The target was ferredoxin:thioredoxin reductase from the Asgard group, possibly just one domain of it.

Target sequence: MKEKTAEDVSKYVKQVADKRGWILHPNDDGTLDMLVDGLKDYYNRVGYFNCPCRDSYEDMKFDRDIMCPCDYAQPDIDEFGRCYCALFLDPDFDFKVEIEMIPERRPEEKW

Starting antibody Fv, numbered sequentially along each chain: VH: QVQLQQSGPDVVRPGVSVKISCKGSGYPLIVKKIHWVKQSHAKSLEWIGVIAKSRTKSKYNQKFKGKAAITVDKSSSTAYLELARLTSEDSAIYYCASLNPFLDMSYWGQGTSVTVSS VL: DIVLTQSPATLSVTPGDSVSLSCRASQTVGNKLHWYQQKSHESPRLLIKYISERLSGIPSRFSGSGSGTDFTLSINSVETEDFGMYFCQQDHIHMTTFGAGTKLELK

Backbone model:
Amino acid sequence: MKEKTAEDVSKYVKQVADKRGWILHPNDDGTLDMLVDGLKDYYNRVGYFNCPCRDSYEDMKFDRDIMCPCDYAQPDIDEFGRCYCALFLDPDFDFKVEIEMIPERRPEEKW
Amino acid sequence: QVQLQQSGPDVVRPGVSVKISCKGSGYPLIVKKIHWVKQSHAKSLEWIGVIAKSRTKSKYNQKFKGKAAITVDKSSSTAYLELARLTSEDSAIYYCASLNPFLDMSYWGQGTSVTVSS
Amino acid sequence: DIVLTQSPATLSVTPGDSVSLSCRASQTVGNKLHWYQQKSHESPRLLIKYISERLSGIPSRFSGSGSGTDFTLSINSVETEDFGMYFCQQDHIHMTTFGAGTKLELK
């Protein structure tokens, strides 16, 4: 199994963002690097990308809806301008206006 | 950088309650849960519980059910730990922490000393 | 609730010794077993995540191993800066537990 590098994962998340019409979290404070590194380490250990901000079962059968990009990303971006972990943003998202916690869309029984 | 600032120390009498605050700052968008941890005089750590900030819902260590109540004020990014009907066994340092090993997150508040004396 | 049992409670060693700290879980925690170090008058810090992955900046003398319910933190050639408390922590299936800790001390 070929391990992914941080560069591989950076390219992947950029491709996802471009395809969906999203942008990535800024890296001026290292946040994007943190998210990419976490995704890389998780993938190399477990075999798929999981939301960095949600608990994982480490079993794809239970994590399918929160694999990154998750089932909830587009609705959260539409409503709040960002996905749950803020990796993916609406192109017009403005960090200076408001920092608000996104309500969890994942059904409670899966939490 | 995420920082967690806790309220100052409390010295209280047995039987009353105390409420400890934990205010987050930095990049709060990635801080999704706040844990509370008790450190006794013997230096042991005990997990009290966690609040998922996005759901305002708490989960507790069974030992602390009925003793602890964890809440969050979404508007101020502040989590609270309330300890009820205090006894001398509740005297400890209480930490709030944002723990997410996925992201190498291990951010701890400075600790709040609670002393219960008669 | 998952209980983590750490042993021994205290390890008294001379710098240069190699030691192993045990953490045993009451049920499987999968890969979600982490180790924290706490030096005097400091908050705990994450040392090793997911059994064996050292965080950036952690010396290679620290290593983690184990699986299922039986986990070990190893320190090869203890240095004086290593004295303090060591805690295992699990976060399997939305619950968190810490062990009571192992104190690593001089002598």

All structures and changes in binding were computed rather than measured.

In the first candidate, light-chain H94Q, the predicted bond with the target was about as strong as in the starting design, our initial reference. The CDR-L3 histidine had hydrogen-bonded to target D55 and rested against D55 and W111. Glutamine lost the hydrogen bond but kept both neighbours and reached Y57, so that bond seemed dispensable. The reference stayed.

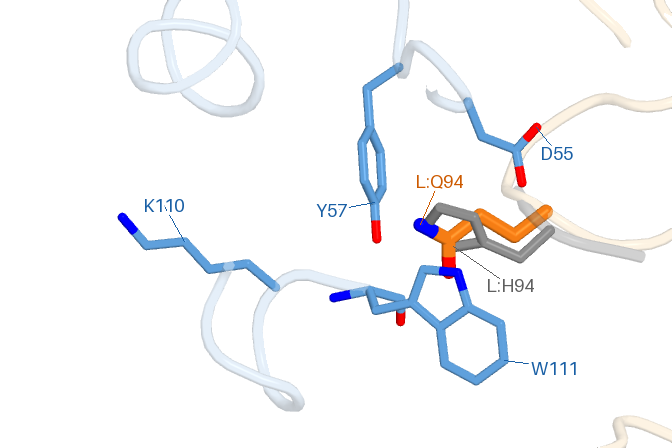
Light-chain H94Q beside target D55, Y57, K110 and W111, with the old side chain gray, the new one orange and target residues blue. Only one of the repeated predictions is pictured each time, with dashes for its possible hydrogen bonds; a bond that most other predictions lack is treated as absent in the text.

The heavy-chain Y27L mutation spared predicted affinity. Neither side chain at this CDR-H1 position engaged the target consistently, which probably explained the indifference, although heavy-chain S54 lost touch with target M101. The mutation was not kept.

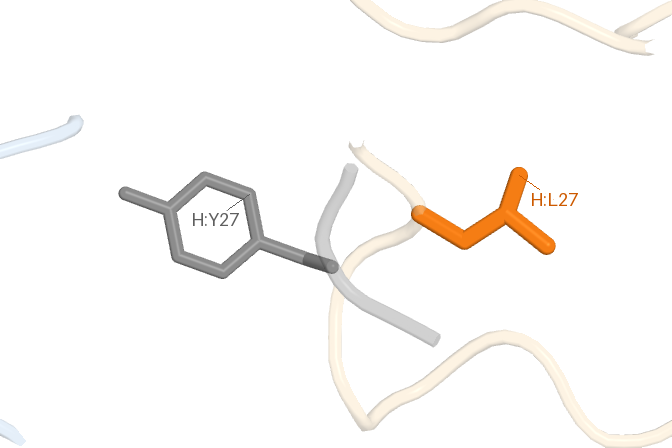
Heavy-chain Y27L, with the old binder laid onto the new pose and no target residue close enough to draw.

What heavy-chain Y27I/R55K/L103T did was sharply reduce predicted binding, and it was dropped. The complex could not be modelled reliably, so there were no new contacts to read. R55 in CDR-H2 had lain against target E104 and W111 and hydrogen-bonded to the R106 backbone, while L103 in CDR-H3 had covered target M34, L35 and P52. Losing the guanidinium or shrinking that hydrophobic side chain could each have hurt, but the mutations were not separated.

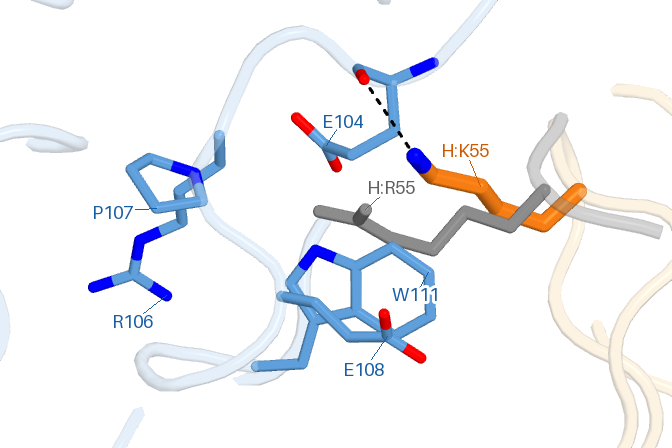
Heavy-chain R55K with target E104, R106, P107, E108 and W111.

In silico, the heavy-chain I30F/F102Q variant's affinity improved, and it became the reference. In CDR-H1, F30 kept the isoleucine's contacts with target M34 and C53 and extended to T31. In CDR-H3, Q102 gave up the phenylalanine's contacts with target L39 and C51 but stayed against G38, Y42 and P52, hydrogen-bonding to the G38 backbone and to both backbone and side chain of N50. An amide plausibly satisfied polar groups that a phenyl ring could only cover, though either mutation might have supplied the gain.

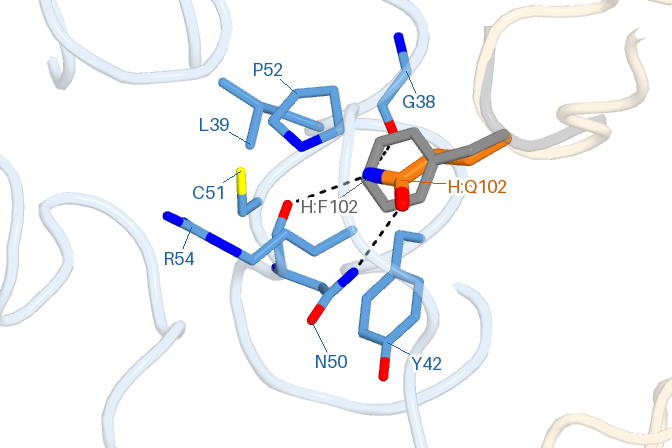
Heavy-chain F102Q with target G38, L39, Y42, N50, C51, P52 and R54.

With light-chain N31T, the modelled bond with the target was stronger than in the reference. The CDR-L1 asparagine had by then only leaned on target R45. Threonine sat against both R45 and E58 and hydrogen-bonded to each, also using its backbone to engage E58. A hydroxyl can both donate and accept, which probably suited a spot between opposite charges. This candidate became the reference.

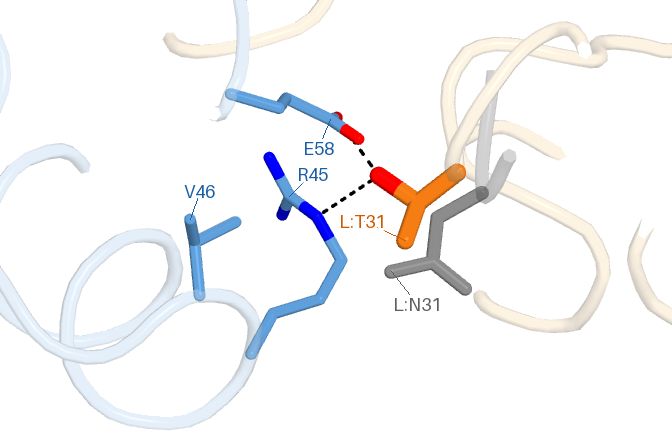
Light-chain N31T with target R45, V46 and E58.

The heavy-chain L29D mutation left predicted affinity essentially intact. This CDR-H1 position traded hydrophobic contact with target A86 and I99 for a salt bridge to R82, while heavy-chain K32 lost target M101. The exchange apparently broke even, and leucine stayed.

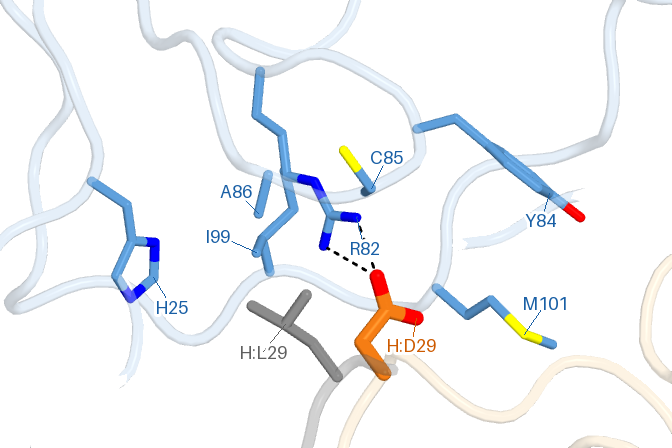
Heavy-chain L29D with target H25, R82, Y84, C85, A86, I99 and M101.

Heavy-chain K33S/S58A with light-chain M95I greatly reduced computed binding and was discarded. K33 in CDR-H1 had formed a salt bridge with target D55, which a short, neutral serine could not replace. Heavy-chain S58 had only grazed target W111, its replacement lost even that, and light-chain position 95 made no lasting contact either way. The salt bridge was therefore the likeliest cause, though it was not tested alone.

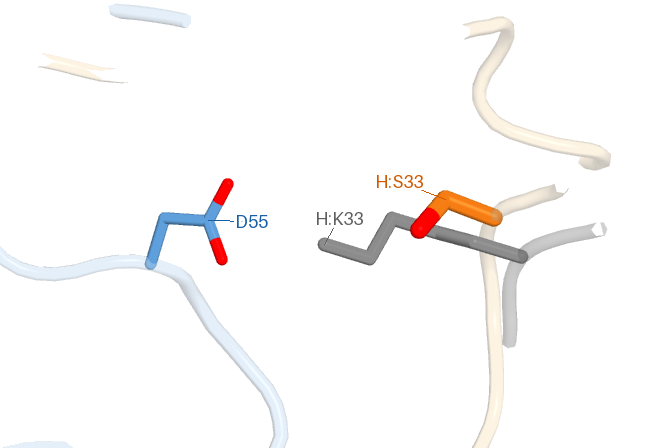
Heavy-chain K33S with target D55.

For light-chain K32Y, predicted affinity declined relative to the reference, which was retained. The CDR-L1 lysine had hydrogen-bonded to the target S56 backbone and lain along E58. Tyrosine kept only the E58 contact, and neighbouring light-chain T31 lost its packing and backbone hydrogen bond with E58. The bulky ring may have disturbed how this loop sat on the target.

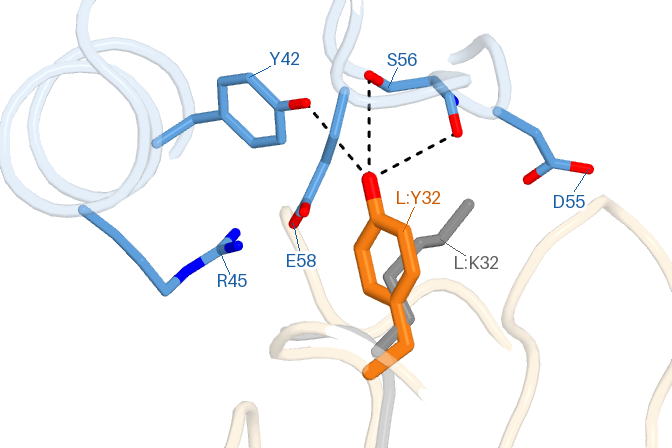
Light-chain K32Y with target Y42, R45, D55, S56 and E58.

In the variant combining heavy-chain M105L with light-chain K32N, the bond with the target was predicted to be about as strong as before, and neither mutation was kept. In CDR-H3, leucine only brushed target M34, where methionine had made fuller contact. Light-chain N32 lost the hydrogen bond to target S56 but made one to E58. Neither the S56 bond nor the positive charge therefore looked essential, and tyrosine had more likely suffered from its bulk or its lack of a replacement bond.

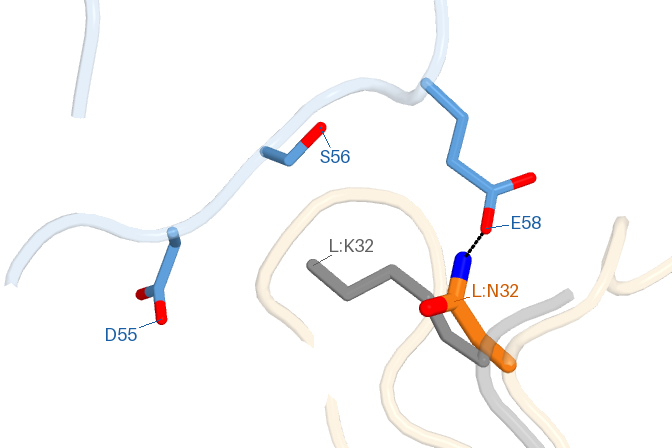
Light-chain K32N with target D55, S56 and E58.

The heavy-chain K57T mutation made little difference to modelled affinity, so lysine stayed. In CDR-H2 it had formed a salt bridge with target E108 and touched W111. Threonine scarcely reached either, while heavy-chain V50 picked up contact with W111. Either that compensated or this salt bridge contributed little.

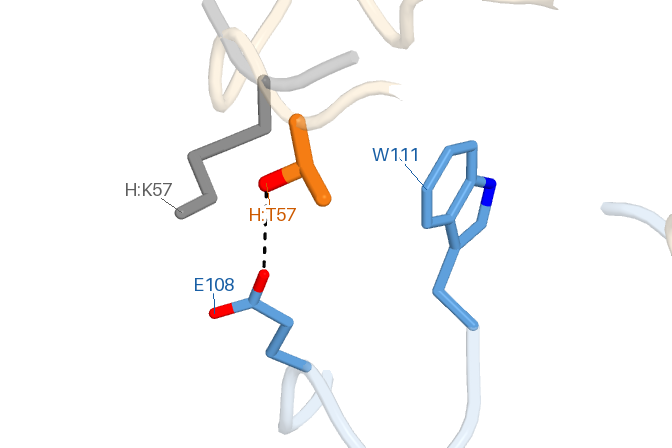
Heavy-chain K57T with target E108 and W111.

What heavy-chain S54E with light-chain H94R did was lower predicted binding, and the pair was set aside. In CDR-H2, E54 kept the serine's hydrogen bond to target Y84 but lost M101 and brought its negative charge close to E104. Light-chain R94 held on to target W111 while losing D55, Y57 and a hydrogen bond to the K110 backbone. Elsewhere, heavy-chain Q102 lost its bond to the target N50 side chain, and heavy-chain R55 gained a salt bridge to E108. Repulsion and lost contacts were both plausible causes.

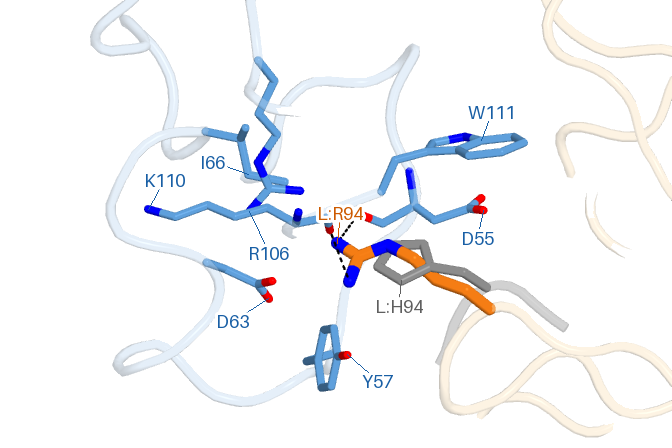
Light-chain H94R with target D55, Y57, D63, I66, R106, K110 and W111.

In silico, heavy-chain P28N/S54T/D104G improved on the reference's affinity and replaced it. T54 preserved the serine's hydrogen bond to target Y84 and its packing against Y84, M101 and P103, adding a backbone-to-backbone hydrogen bond with E104. N28 in CDR-H1 just grazed target M101, and CDR-H3 position 104 made no persistent contact before or after. Threonine offered the most visible explanation, but removing a proline and introducing a glycine could also have let the loops settle differently.

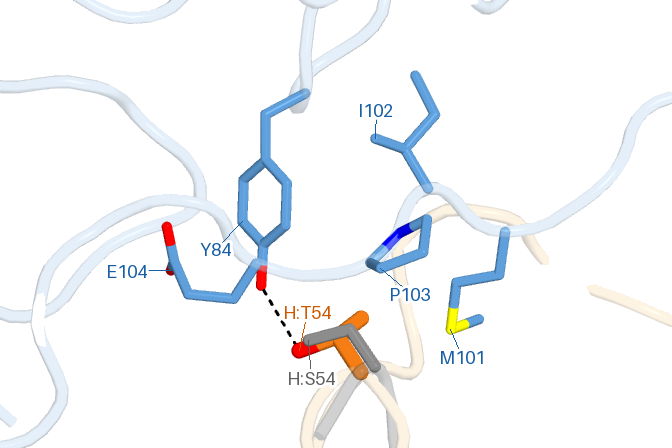
Heavy-chain S54T with target Y84, M101, I102, P103 and E104.

With light-chain Y50F, the computed bond with the target was about as strong as in the reference. Both rings lay against target R45 from CDR-L2, suggesting that the hydroxyl added little. Tyrosine was retained.

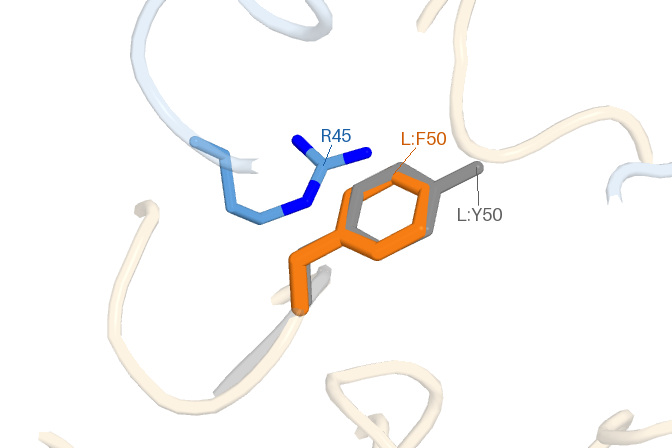
Light-chain Y50F with target R45.

Heavy-chain F30S/V31A with light-chain G30P compromised predicted affinity and was not adopted. Heavy-chain F30 had covered target T31, M34, L35 and C53, whereas serine only skimmed that area. Heavy-chain position 31 remained marginal at target M101, and the light-chain proline lost the glycine's faint contact with target E58. Removing the ring seemed the main cost, although proline might also have strained CDR-L1, where light-chain K32 lost its packing against target S56.

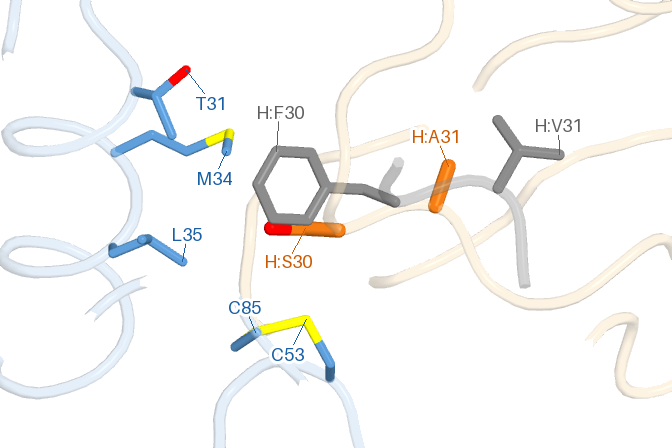
Heavy-chain F30S and V31A with target T31, M34, L35, C53 and C85.

Heavy-chain N100I/L103M with light-chain E53Y cut modelled binding severely, and the reference stood. In CDR-H3, isoleucine could not reproduce the asparagine's hydrogen bond to the target P52 backbone, while methionine kept the leucine's contacts and added C53. In CDR-L2, E53 had formed a salt bridge with target R45 despite lying near D41; tyrosine instead met target G30, D33 and M34 and hydrogen-bonded to D37. The whole antibody sat differently, perhaps because those polar anchors were gone, so no single mutation could be blamed.

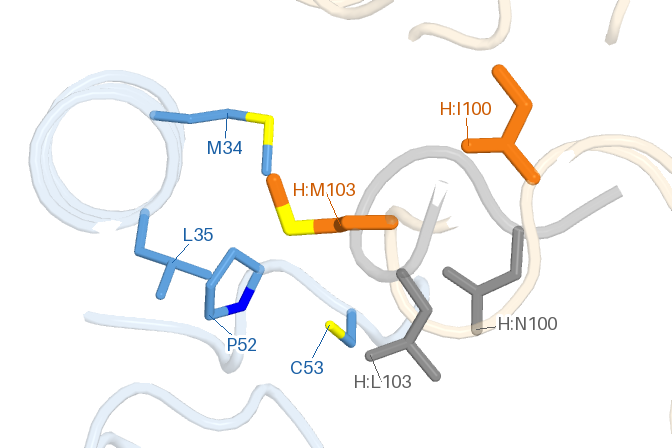
Heavy-chain L103M and N100I with target M34, L35, P52 and C53, the old binder laid onto the new pose.

For heavy-chain F30H, predicted affinity was on par with the reference. Histidine lost target T31 and L35 but kept M34 and C53 and reached C85, hydrogen-bonding to its backbone. Heavy-chain M105 also regained target M34. A polar ring could apparently make up for reduced coverage, but phenylalanine stayed.

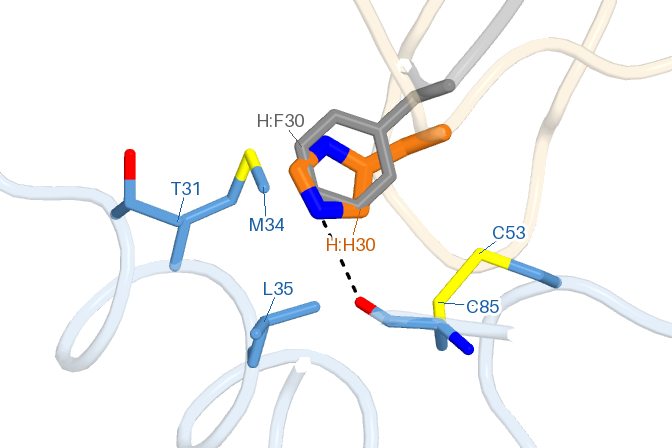
Heavy-chain F30H with target T31, M34, L35, C53 and C85.

The best design overall carried heavy-chain P28N/I30F/S54T/F102Q/D104G and light-chain N31T. It was predicted to bind far better than the starting design, with a confidently modelled interface.

Final sequence: VH: QVQLQQSGPDVVRPGVSVKISCKGSGYNLFVKKIHWVKQSHAKSLEWIGVIAKTRTKSKYNQKFKGKAAITVDKSSSTAYLELARLTSEDSAIYYCASLNPQLGMSYWGQGTSVTVSS VL: DIVLTQSPATLSVTPGDSVSLSCRASQTVGTKLHWYQQKSHESPRLLIKYISERLSGIPSRFSGSGSGTDFTLSINSVETEDFGMYFCQQDHIHMTTFGAGTKLELK

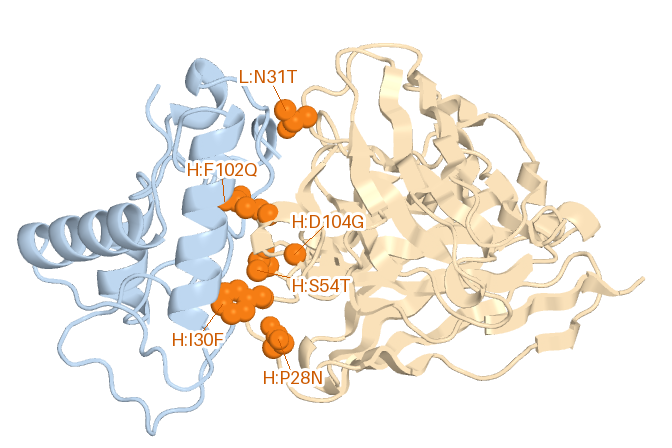
The whole final complex, with the target pale blue, the binder pale orange and side chains that differ from the start as orange spheres.

Taken together, the predictions favored a ring at heavy-chain 30 and leucine at heavy-chain 103 over the hydrophobic patch around target M34, beside an amide at heavy-chain 102 that could bond to target G38 and N50. They favored small hydroxyl side chains at heavy-chain 54, against target Y84, and at light-chain 31, between target R45 and E58, where threonine was the only gain traced to a single mutation. Light-chain 32 suited lysine or asparagine, each able to donate a hydrogen bond to the target loop spanning S56 to E58.

They also favored preserving heavy-chain K33 for target D55, heavy-chain R55 and N100 for the target backbone, and light-chain E53 for target R45, although these were only ever changed alongside other residues. Heavy-chain 27, 29 and 57 and light-chain 50 tolerated their individual substitutions, and light-chain 94 accepted glutamine. The predictions argued against tyrosine at light-chain 32 and, less directly, against small side chains at heavy-chain 30 or 103, arginine at light-chain 94, and an acid next to target E104.